The binder covered a mostly helical face of bacterioferritin from Streptomycetaceae, where hydrophobic side chains lay among charged ones, along with an adjoining loop. Its second and fourth helices supplied most of the contacts. All structures and binding effects described here were computed, and none was measured in an experiment.

Target sequence: MADFLTDVQTLRDKARDDIMKGPVTASYGTDVDKVIELLNTALATELVCVLRYRQHHFAAKGLDAEPVAEEFLVHSGEEQEHADKLCARITQLGGTPEMDPAKVAGRAHSEYVTAEDLTEMIRENLVAERIAIESYTEMINWVGTADPTTRRVLEEILAKEEEHADDLLSFLE

Starting binder, the first working design: SLFERVRKERNLNNISQLFAQYKAYRDLGMSEEENAAYREAAEESLAYLRENADPDDSYAQFMIERLEDLLA

Modelled complex:
Amino acid sequence: MADFLTDVQTLRDKARDDIMKGPVTASYGTDVDKVIELLNTALATELVCVLRYRQHHFAAKGLDAEPVAEEFLVHSGEEQEHADKLCARITQLGGTPEMDPAKVAGRAHSEYVTAEDLTEMIRENLVAERIAIESYTEMINWVGTADPTTRRVLEEILAKEEEHADDLLSFLE
Amino acid sequence: SLFERVRKERNLNNISQLFAQYKAYRDLGMSEEENAAYREAAEESLAYLRENADPDDSYAQFMIERLEDLLA
């Protein structure tokens, strides 16, 4: 009986210490700091994509450029929505979103580029989408089943990036 | 440059960026020179991780496996 009562008190003390970790419980299946690092890499990639698509939207010109320029703006807005989802998850896990513009380009997996030619803009954005697809796929594979909530966020974004790549390919056909 | 960053700062983000870019560009076709540069950087990254990665760092061990598969 004395050992049982001591075990109960020990469990209560551990539970109190753990409440400051919020949703990161003892069952959390991986290194939360590594997950936060991956999410900040994804965030940087999304922020670069927001700016690349927005610059291309305003820089696009030529005959029949308007439908493509509008698609770039739609894609830019959707990349911002992805960035917001990643920020929210980082914060939930106890991390801080890295949004310092001096660090974003070096951390991102895809690149910011400019182009004067509409076709080259489409090609550069398609390259960037394919890099993002590979990056998200590897993150999802590593997370596996260890963090189902993060996996779900990454899968939702990956599906959208594949849709973006398909849209861009349509313009080249 | 990515190659300079990977060599100067051998961290997992720079290495994973190298991996994602190499995979994406290889699908689109690469010159022999481009492929040699990416392959050399990937081989150097793999050798570094094999020598230095903590066996308990699951992401580092994952990247070792992914680089081995990429370079096979």
């Amino acid at each position: 009986m004395a050992d049982f009562l001591t075990d109960v008190q020990t469990l209560r003390d551990k539970a109190r210490d753990d409440i400051m970790k919020g949703p990161v419980t003892a069952s959390y299946g991986t290194d939360v700091d590594k997950v936060i690092e991956l999410l900040n890499t994804a965030l940087a990639t999304e922020l670069v994509c927001v700016l690349r698509y927005r610059q291309h939207h305003f820089a696009a010109k030529g005959l029949d450029a308007e439908p493509v320029a509008e698609e770039f703006l739609v894609h830019s807005g959707e990349e911002q929505e992805h960035a917001d989802k990643l920020c929210a998850r980082i914060t939930q896990l106890g991390g801080t979103p890295e949004m310092d513009p001096a660090k974003v380009a070096g951390r991102a997996h895809s690149e910011y580029v400019t182009a004067e030619d509409l076709t080259e803009m489409i090609r550069e954005n398609l390259v960037a989408e394919r890099i993002a697809i590979e990056s998200y796929t590897e993150m999802i594979n590593w997370v596996g089943t260890a963090d189902p909530t993060t996996r779900r966020v990454l899968e939702e974004i990956l599906a959208k990036e594949e849709e973006h790549a398909d849209d861009l390919l349509s313009f080249l056909e | 440059s990515l190659f300079e960053r990977v060599r100067k700062e051998r961290n997992l983000n720079n290495i994973s960026q190298l991996f994602a870019q190499y995979k994406a560009y290889r699908d689109l076709g690469m010159s022999e020179e481009e492929n040699a540069a990416y392959r050399e950087a990937a081989e150097e990254s793999l050798a570094y991780l094999r020598e230095n990665a903590d066996p308990d760092d699951s992401y580092a061990q994952f990247m070792i496996e992914r680089l081995e598969d990429l370079l096979a």

## Candidate 1: Phe19

Leucine went in place of the binder's Phe19, which lay against target Glu138 from helix 2. Predicted affinity hardly moved, and the change was not kept. Leucine held the same contact, while Glu138 gained a salt bridge to binder Lys23 and lost its packing with binder Phe62, possibly an even trade.

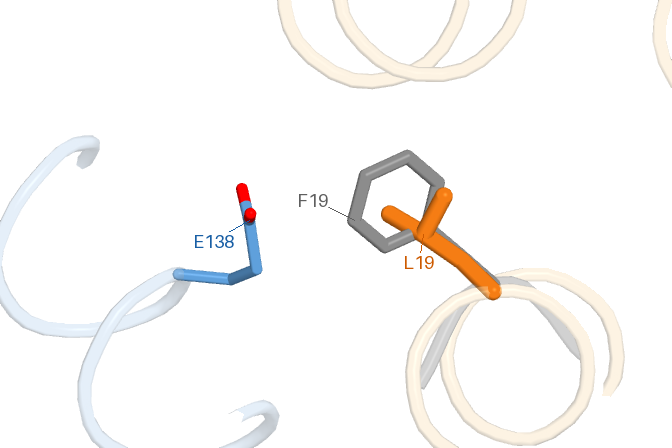
Leucine (orange) in place of Phe19 (gray), beside target Glu138 (blue). In every panel, a dashed line is a polar contact in that particular model; the text counts only contacts that most of the models share.

## Candidate 2: Gln17

Methionine was tried in place of Gln17, a helix 2 residue hydrogen-bonded to Ala108 and His109 of the target loop. It scored level with the working design, which stood. Methionine still rested against His109 without those bonds, suggesting that they were dispensable.

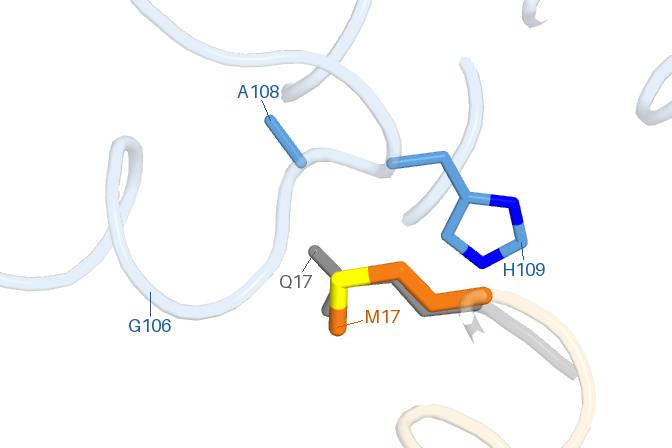
Methionine in place of Gln17, with target Gly106, Ala108 and His109.

## Candidate 3: Asn13 and Gln17

Histidine in place of Asn13 came with asparagine in place of Gln17. Both originals bonded to the target loop from helix 2, Asn13 reaching His109 and the Arg107 backbone as well as target Thr41. The pair was predicted to bind far worse and was dropped. His13 retained only the Thr41 bond, and Asn17 lost its backbone bond to His109. A loosened hold on the loop probably mattered, though neither change was isolated.

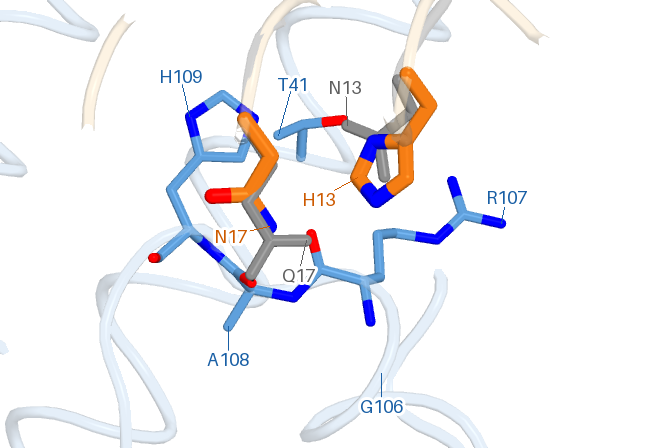
Histidine in place of Asn13 and asparagine in place of Gln17, with target Thr41 and Gly106 through His109.

## Candidate 4: Asp57

In a binder loop, tyrosine went in place of Asp57, the salt-bridge partner of target Lys34. Predicted affinity was essentially unchanged, so aspartate stayed. Tyrosine only grazed target Asp31 and Lys34, but binder Tyr59 now leaned on Lys34, perhaps compensating.

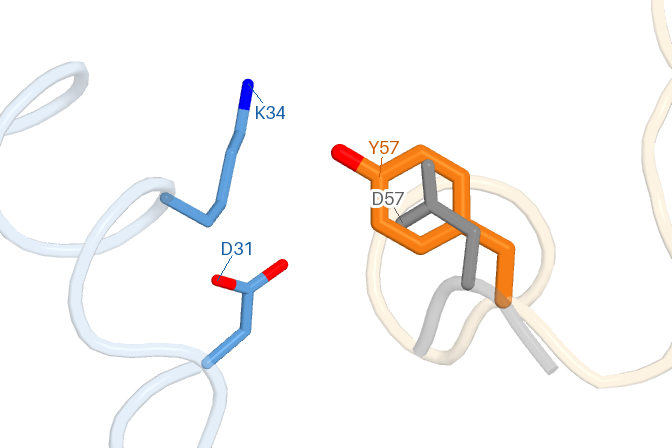
Tyrosine in place of Asp57, near target Asp31 and Lys34.

## Candidate 5: Gln21 and Ser58

This candidate had arginine in place of Gln21 (helix 2) and leucine in place of Ser58 (helix 4). Gln21 had touched target Ile131 and hydrogen-bonded to the His109 backbone; Ser58 had bonded to target Trp142. Predicted affinity decreased, and neither change was kept. Arginine preserved glutamine's contacts and added a salt bridge to target Glu111, whereas leucine merely brushed Trp142. Losing the serine bond may have outweighed the new bridge, but either change could have been responsible.

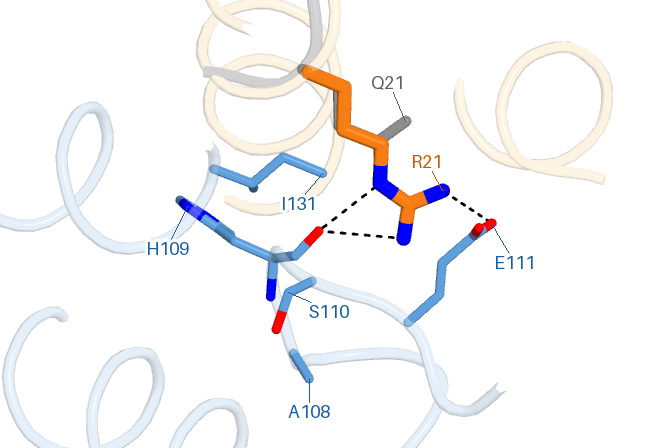
Arginine in place of Gln21, with target His109, Glu111 and Ile131.

## Candidate 6: Tyr25

Arginine was put in place of Tyr25, which covered target Val127 and Ile131 from helix 2. By the model, the candidate was about as likely to bind, and tyrosine remained. Arginine found no lasting partner, so the ring's packing apparently contributed little.

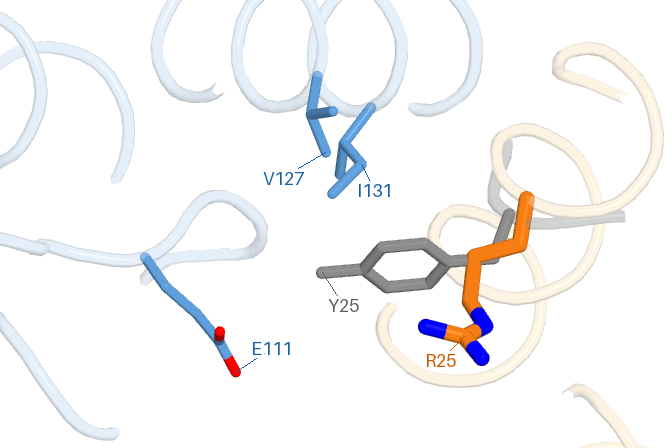
Arginine in place of Tyr25, with target Glu111, Val127 and Ile131.

## Candidate 7: Ala20

Proline went in place of Ala20, which sat against target Ser135. It scored below the working design and was discarded. Proline touched target Glu134 as well as Ser135, but binder Asn13 lost its bonds to the target loop, and binder Leu28 left target Arg130. Lacking a backbone amide hydrogen, proline plausibly distorted helix 2.

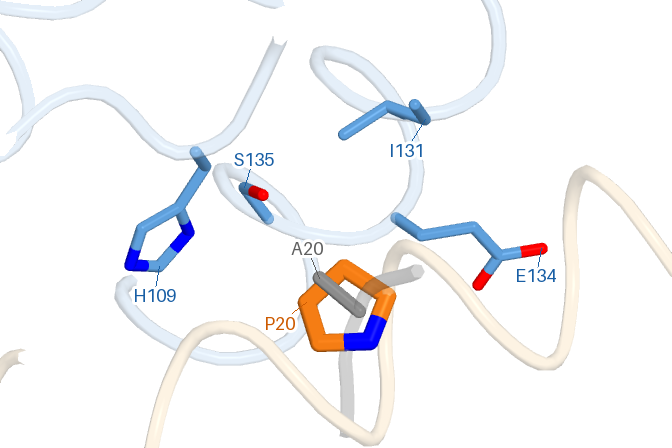
Proline in place of Ala20, with target His109, Ile131, Glu134 and Ser135.

## Candidate 8: Lys23

Histidine was tried in place of Lys23, which lay along target Glu134 from helix 2 and formed a salt bridge with it. The model made this candidate less likely to bind, so lysine stayed. Histidine, usually neutral, kept the packing without the bridge, which offered one possible explanation.

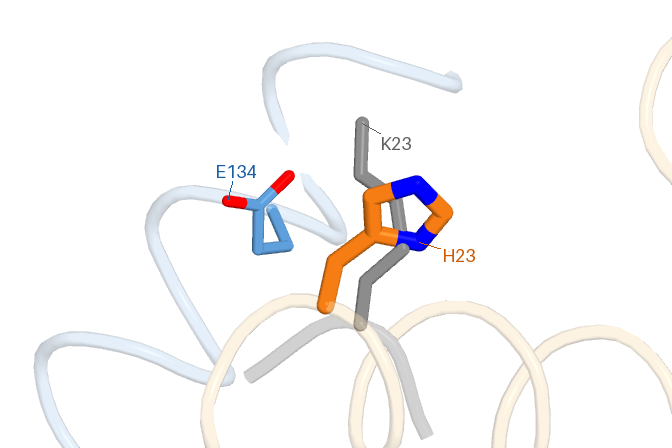
Histidine in place of Lys23, beside target Glu134.

## Candidate 9: Leu12 and Lys23

Helix 2 received methionine in place of Leu12, which had skimmed target Lys34, and glycine in place of Lys23, the partner of target Glu134. Predicted affinity held roughly steady, and neither was adopted. Methionine made no stable contact and glycine scarcely reached Glu134. Binder Ala24 gained a backbone bond to target Arg130, which may have compensated. Losing the salt bridge was therefore not always costly, and seemed an incomplete explanation for the histidine result.

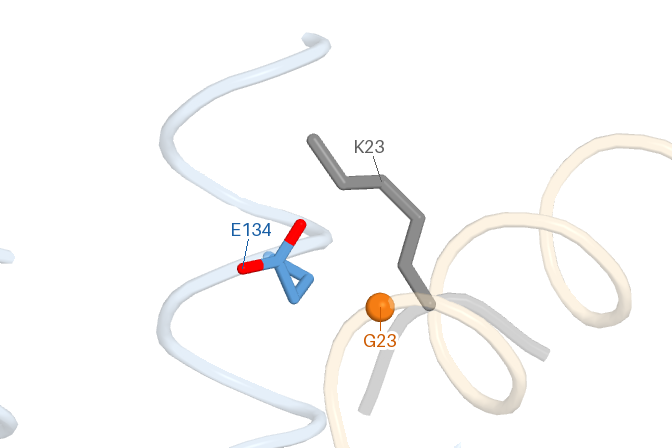
Glycine in place of Lys23, beside target Glu134.

## Candidate 10: Phe3 and Gln17

Leucine in place of Phe3, off the interface in helix 1, accompanied tyrosine in place of Gln17, which bonded to target Ala108 and His109. Predicted affinity increased, and both changes entered the working design. Tyrosine nestled against target Ala108, His109, Ser110 and Ile131. His109 gained a backbone bond from binder Asn13 while losing bonds from binder Ser16 and Gln21. Leu3 stayed clear of the target, making a ring that spanned loop and helix the likelier cause, although the changes were not tested separately.

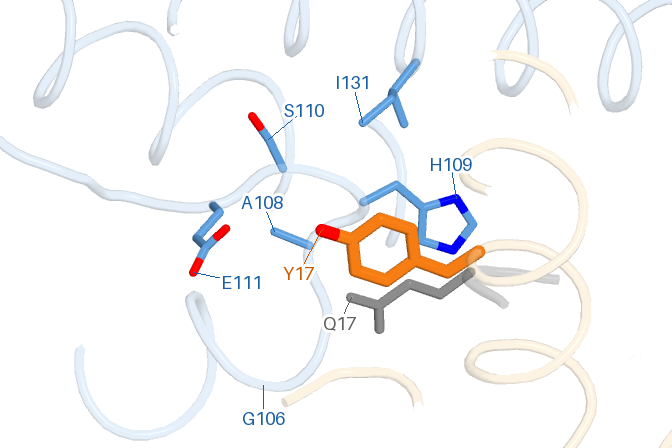
Tyrosine in place of Gln17, with target Ala108, His109, Ser110 and Ile131.

## Candidate 11: Arg50

Lysine went in place of Arg50, a helix 3 residue with no regular target partner. The two designs scored alike, and arginine was retained. Lysine also stayed off the target and carried the same charge, presumably altering little.

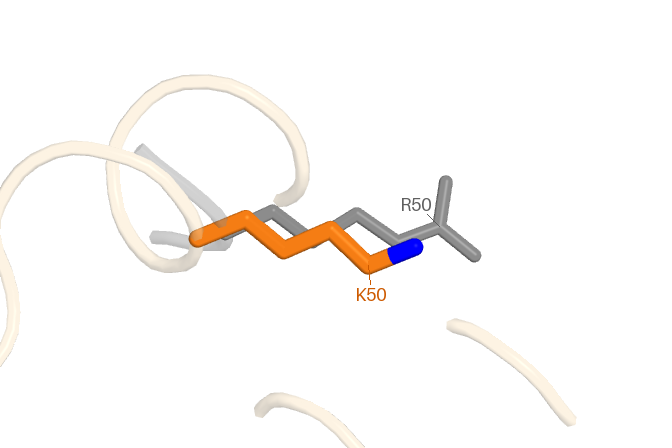
Lysine in place of Arg50, with no target residue near enough to show.

## Candidate 12: Leu28

Methionine was put in place of Leu28, which met target Arg130 from helix 2. This candidate was predicted to bind better and became the working design. Methionine reached target Val127 as well as Arg130, although binder Ala24 lost its Arg130 contact. The longer, flexible chain probably fitted this edge of the site more fully.

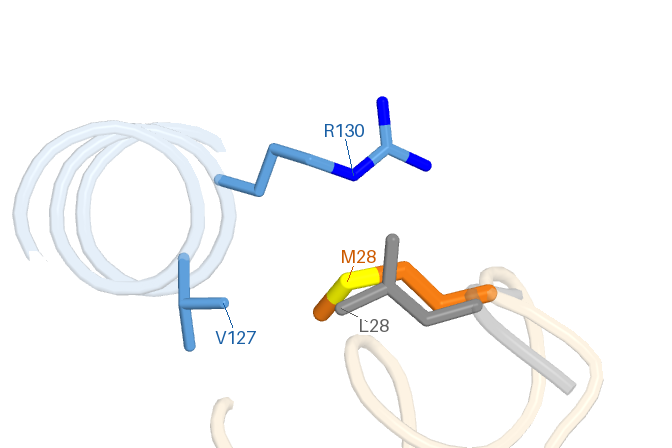
Methionine in place of Leu28, with target Val127 and Arg130.

## Candidate 13: Asn13 and Arg66

Glycine in place of Asn13 was paired with lysine in place of Arg66. Asn13 had bonded to target Thr41, Arg107 and His109, while Arg66 in helix 4 had lain against target Glu138 in a salt bridge. The pair scored below the working design and was set aside. Glycine kept only its backbone bond to His109; lysine kept the bridge without the packing. Asparagine's missing bonds were a plausible cause, as in candidate 3, but again a second change clouded the comparison.

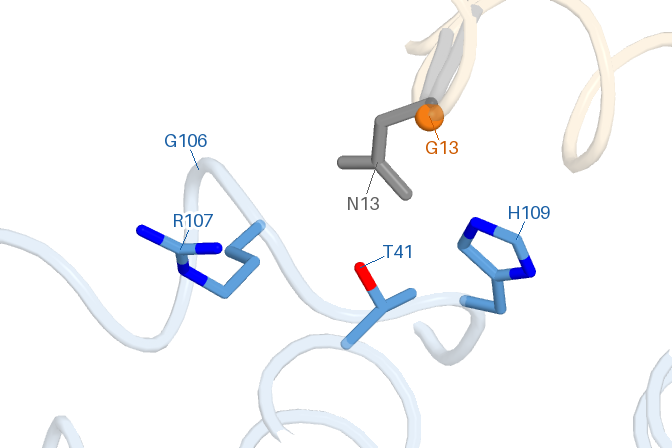
Glycine in place of Asn13, with target Thr41, Gly106, Arg107 and His109.

## Candidate 14: Asp69

Glutamate went in place of Asp69, which made no sustained target contact from helix 4. Predicted binding was much the same, and the change was left behind. Glutamate found no partner either, so its extra length probably had nothing to act on.

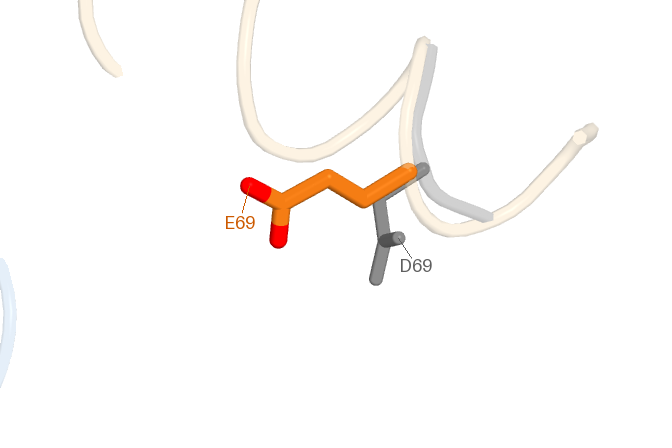
Glutamate in place of Asp69, with no target residue close enough to draw.

## Candidate 15: Phe19

Leucine was again tried in place of Phe19, the neighbour of target Glu138. It scored above the working design and was carried forward. Leucine kept that contact, and binder Lys23 again bridged to Glu138. Binder Ser16 regained target His109, binder Tyr25 regained target Ile131, and binder Asp27 no longer sat near the like charge of target Glu134. Unlike in candidate 1, binder Phe62 held on to Glu138. The value of the smaller side chain seemed to depend on the changes already adopted.

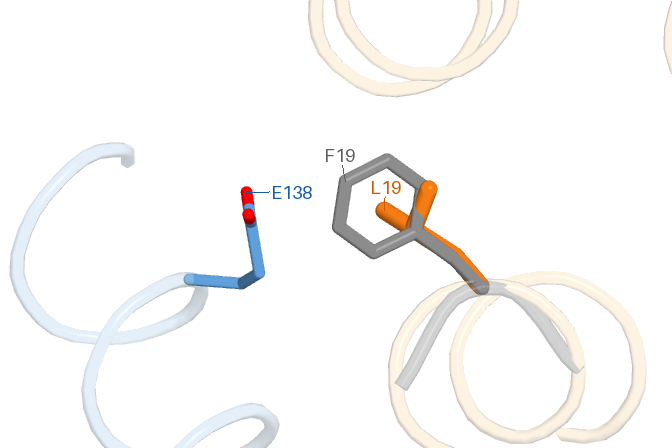
Leucine in place of Phe19, beside target Glu138.

## Candidate 16: Tyr17

Phenylalanine went in place of Tyr17, which by then rested on target His109 and Ile131. Predicted affinity decreased, so tyrosine stayed. Phenylalanine touched both residues and target Ser110 too. The hydroxyl appeared to matter, but the contacts did not show why.

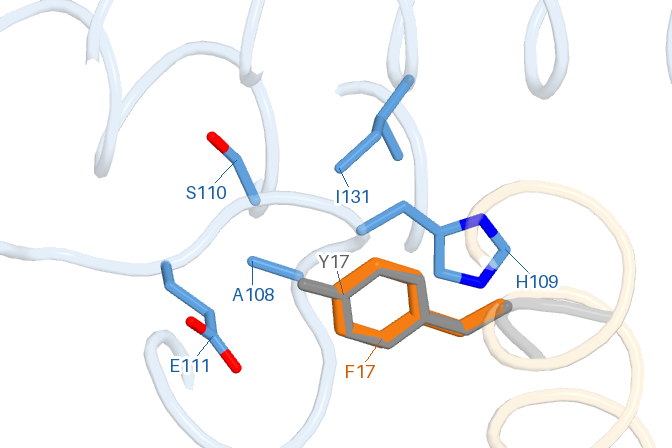
Phenylalanine in place of Tyr17, with target His109, Ser110 and Ile131.

## Candidate 17: Ala20

Glycine was tried in place of Ala20, now seated against target Glu134 and Ser135. Binding became less likely, by the model, and alanine remained. Glycine made only glancing contact with target Ile131 and Glu134. Together with the proline result, this suggested a need for a residue that both filled the space and supported the helix.

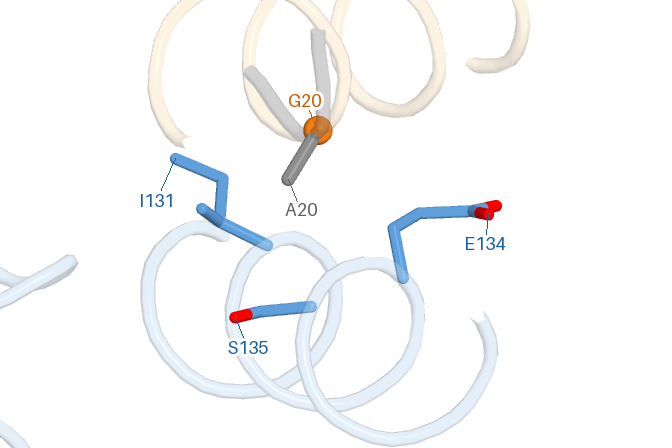
Glycine in place of Ala20, with target Ile131, Glu134 and Ser135.

## Candidate 18: Phe62

Lysine went in place of Phe62, which pressed against target Glu138, Asn141 and Trp142 from helix 4. The candidate was predicted to bind far worse and was dropped. Lysine touched only Trp142 and formed no salt bridge with Glu138. A thin, charged chain probably could not replace the ring's broad nonpolar face.

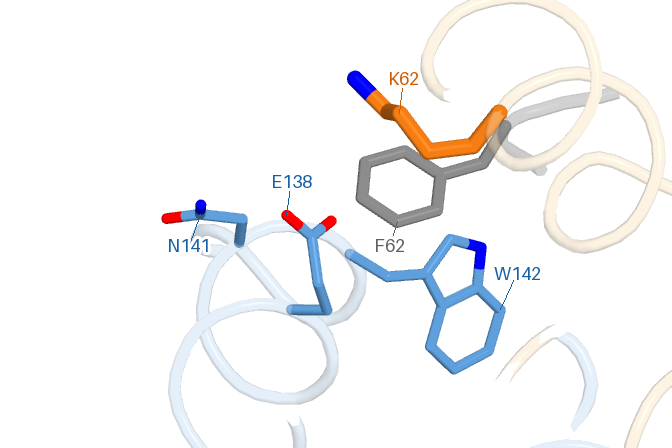
Lysine in place of Phe62, with target Glu138, Asn141 and Trp142.

## The final design and what the predictions favored

Candidate 15 was the best overall and scored far above the start, with a confidently modelled interface. It carried leucine in place of Phe3, tyrosine in place of Gln17, leucine in place of Phe19 and methionine in place of Leu28.

Final binder: SLLERVRKERNLNNISYLLAQYKAYRDMGMSEEENAAYREAAEESLAYLRENADPDDSYAQFMIERLEDLLA

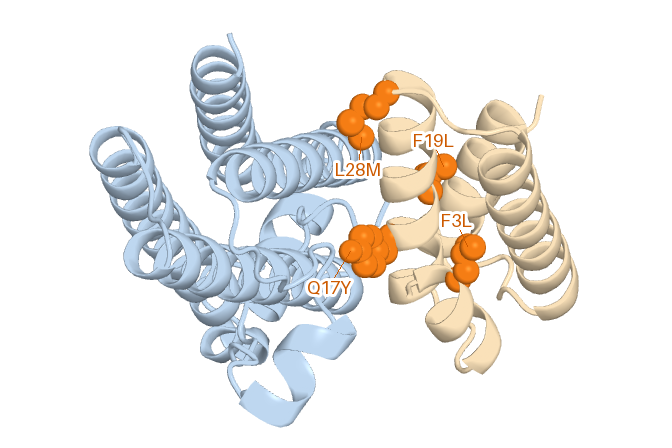
The final complex, with the target pale blue, the binder pale orange and the side chains that differ from the start as orange spheres.

Against this target, the predictions favored well-fitted packing from binder helices 2 and 4. That meant an aromatic ring at binder position 62 against target Trp142, tyrosine at 17 across target His109 and Ile131, alanine at 20 beside target Ser135, and methionine at 28 reaching target Val127 and Arg130. Leucine at 19 helped only once the other changes were present. Small hydrogen-bonding side chains, asparagine at 13 and serine at 58, also appeared preferable, though that evidence came from paired changes.

Binder positions 25, 50, 57 and 69 tolerated the replacements tried. The predictions disfavored proline or glycine at 20, histidine at 23, removal of the Tyr17 hydroxyl and, especially, lysine in place of Phe62.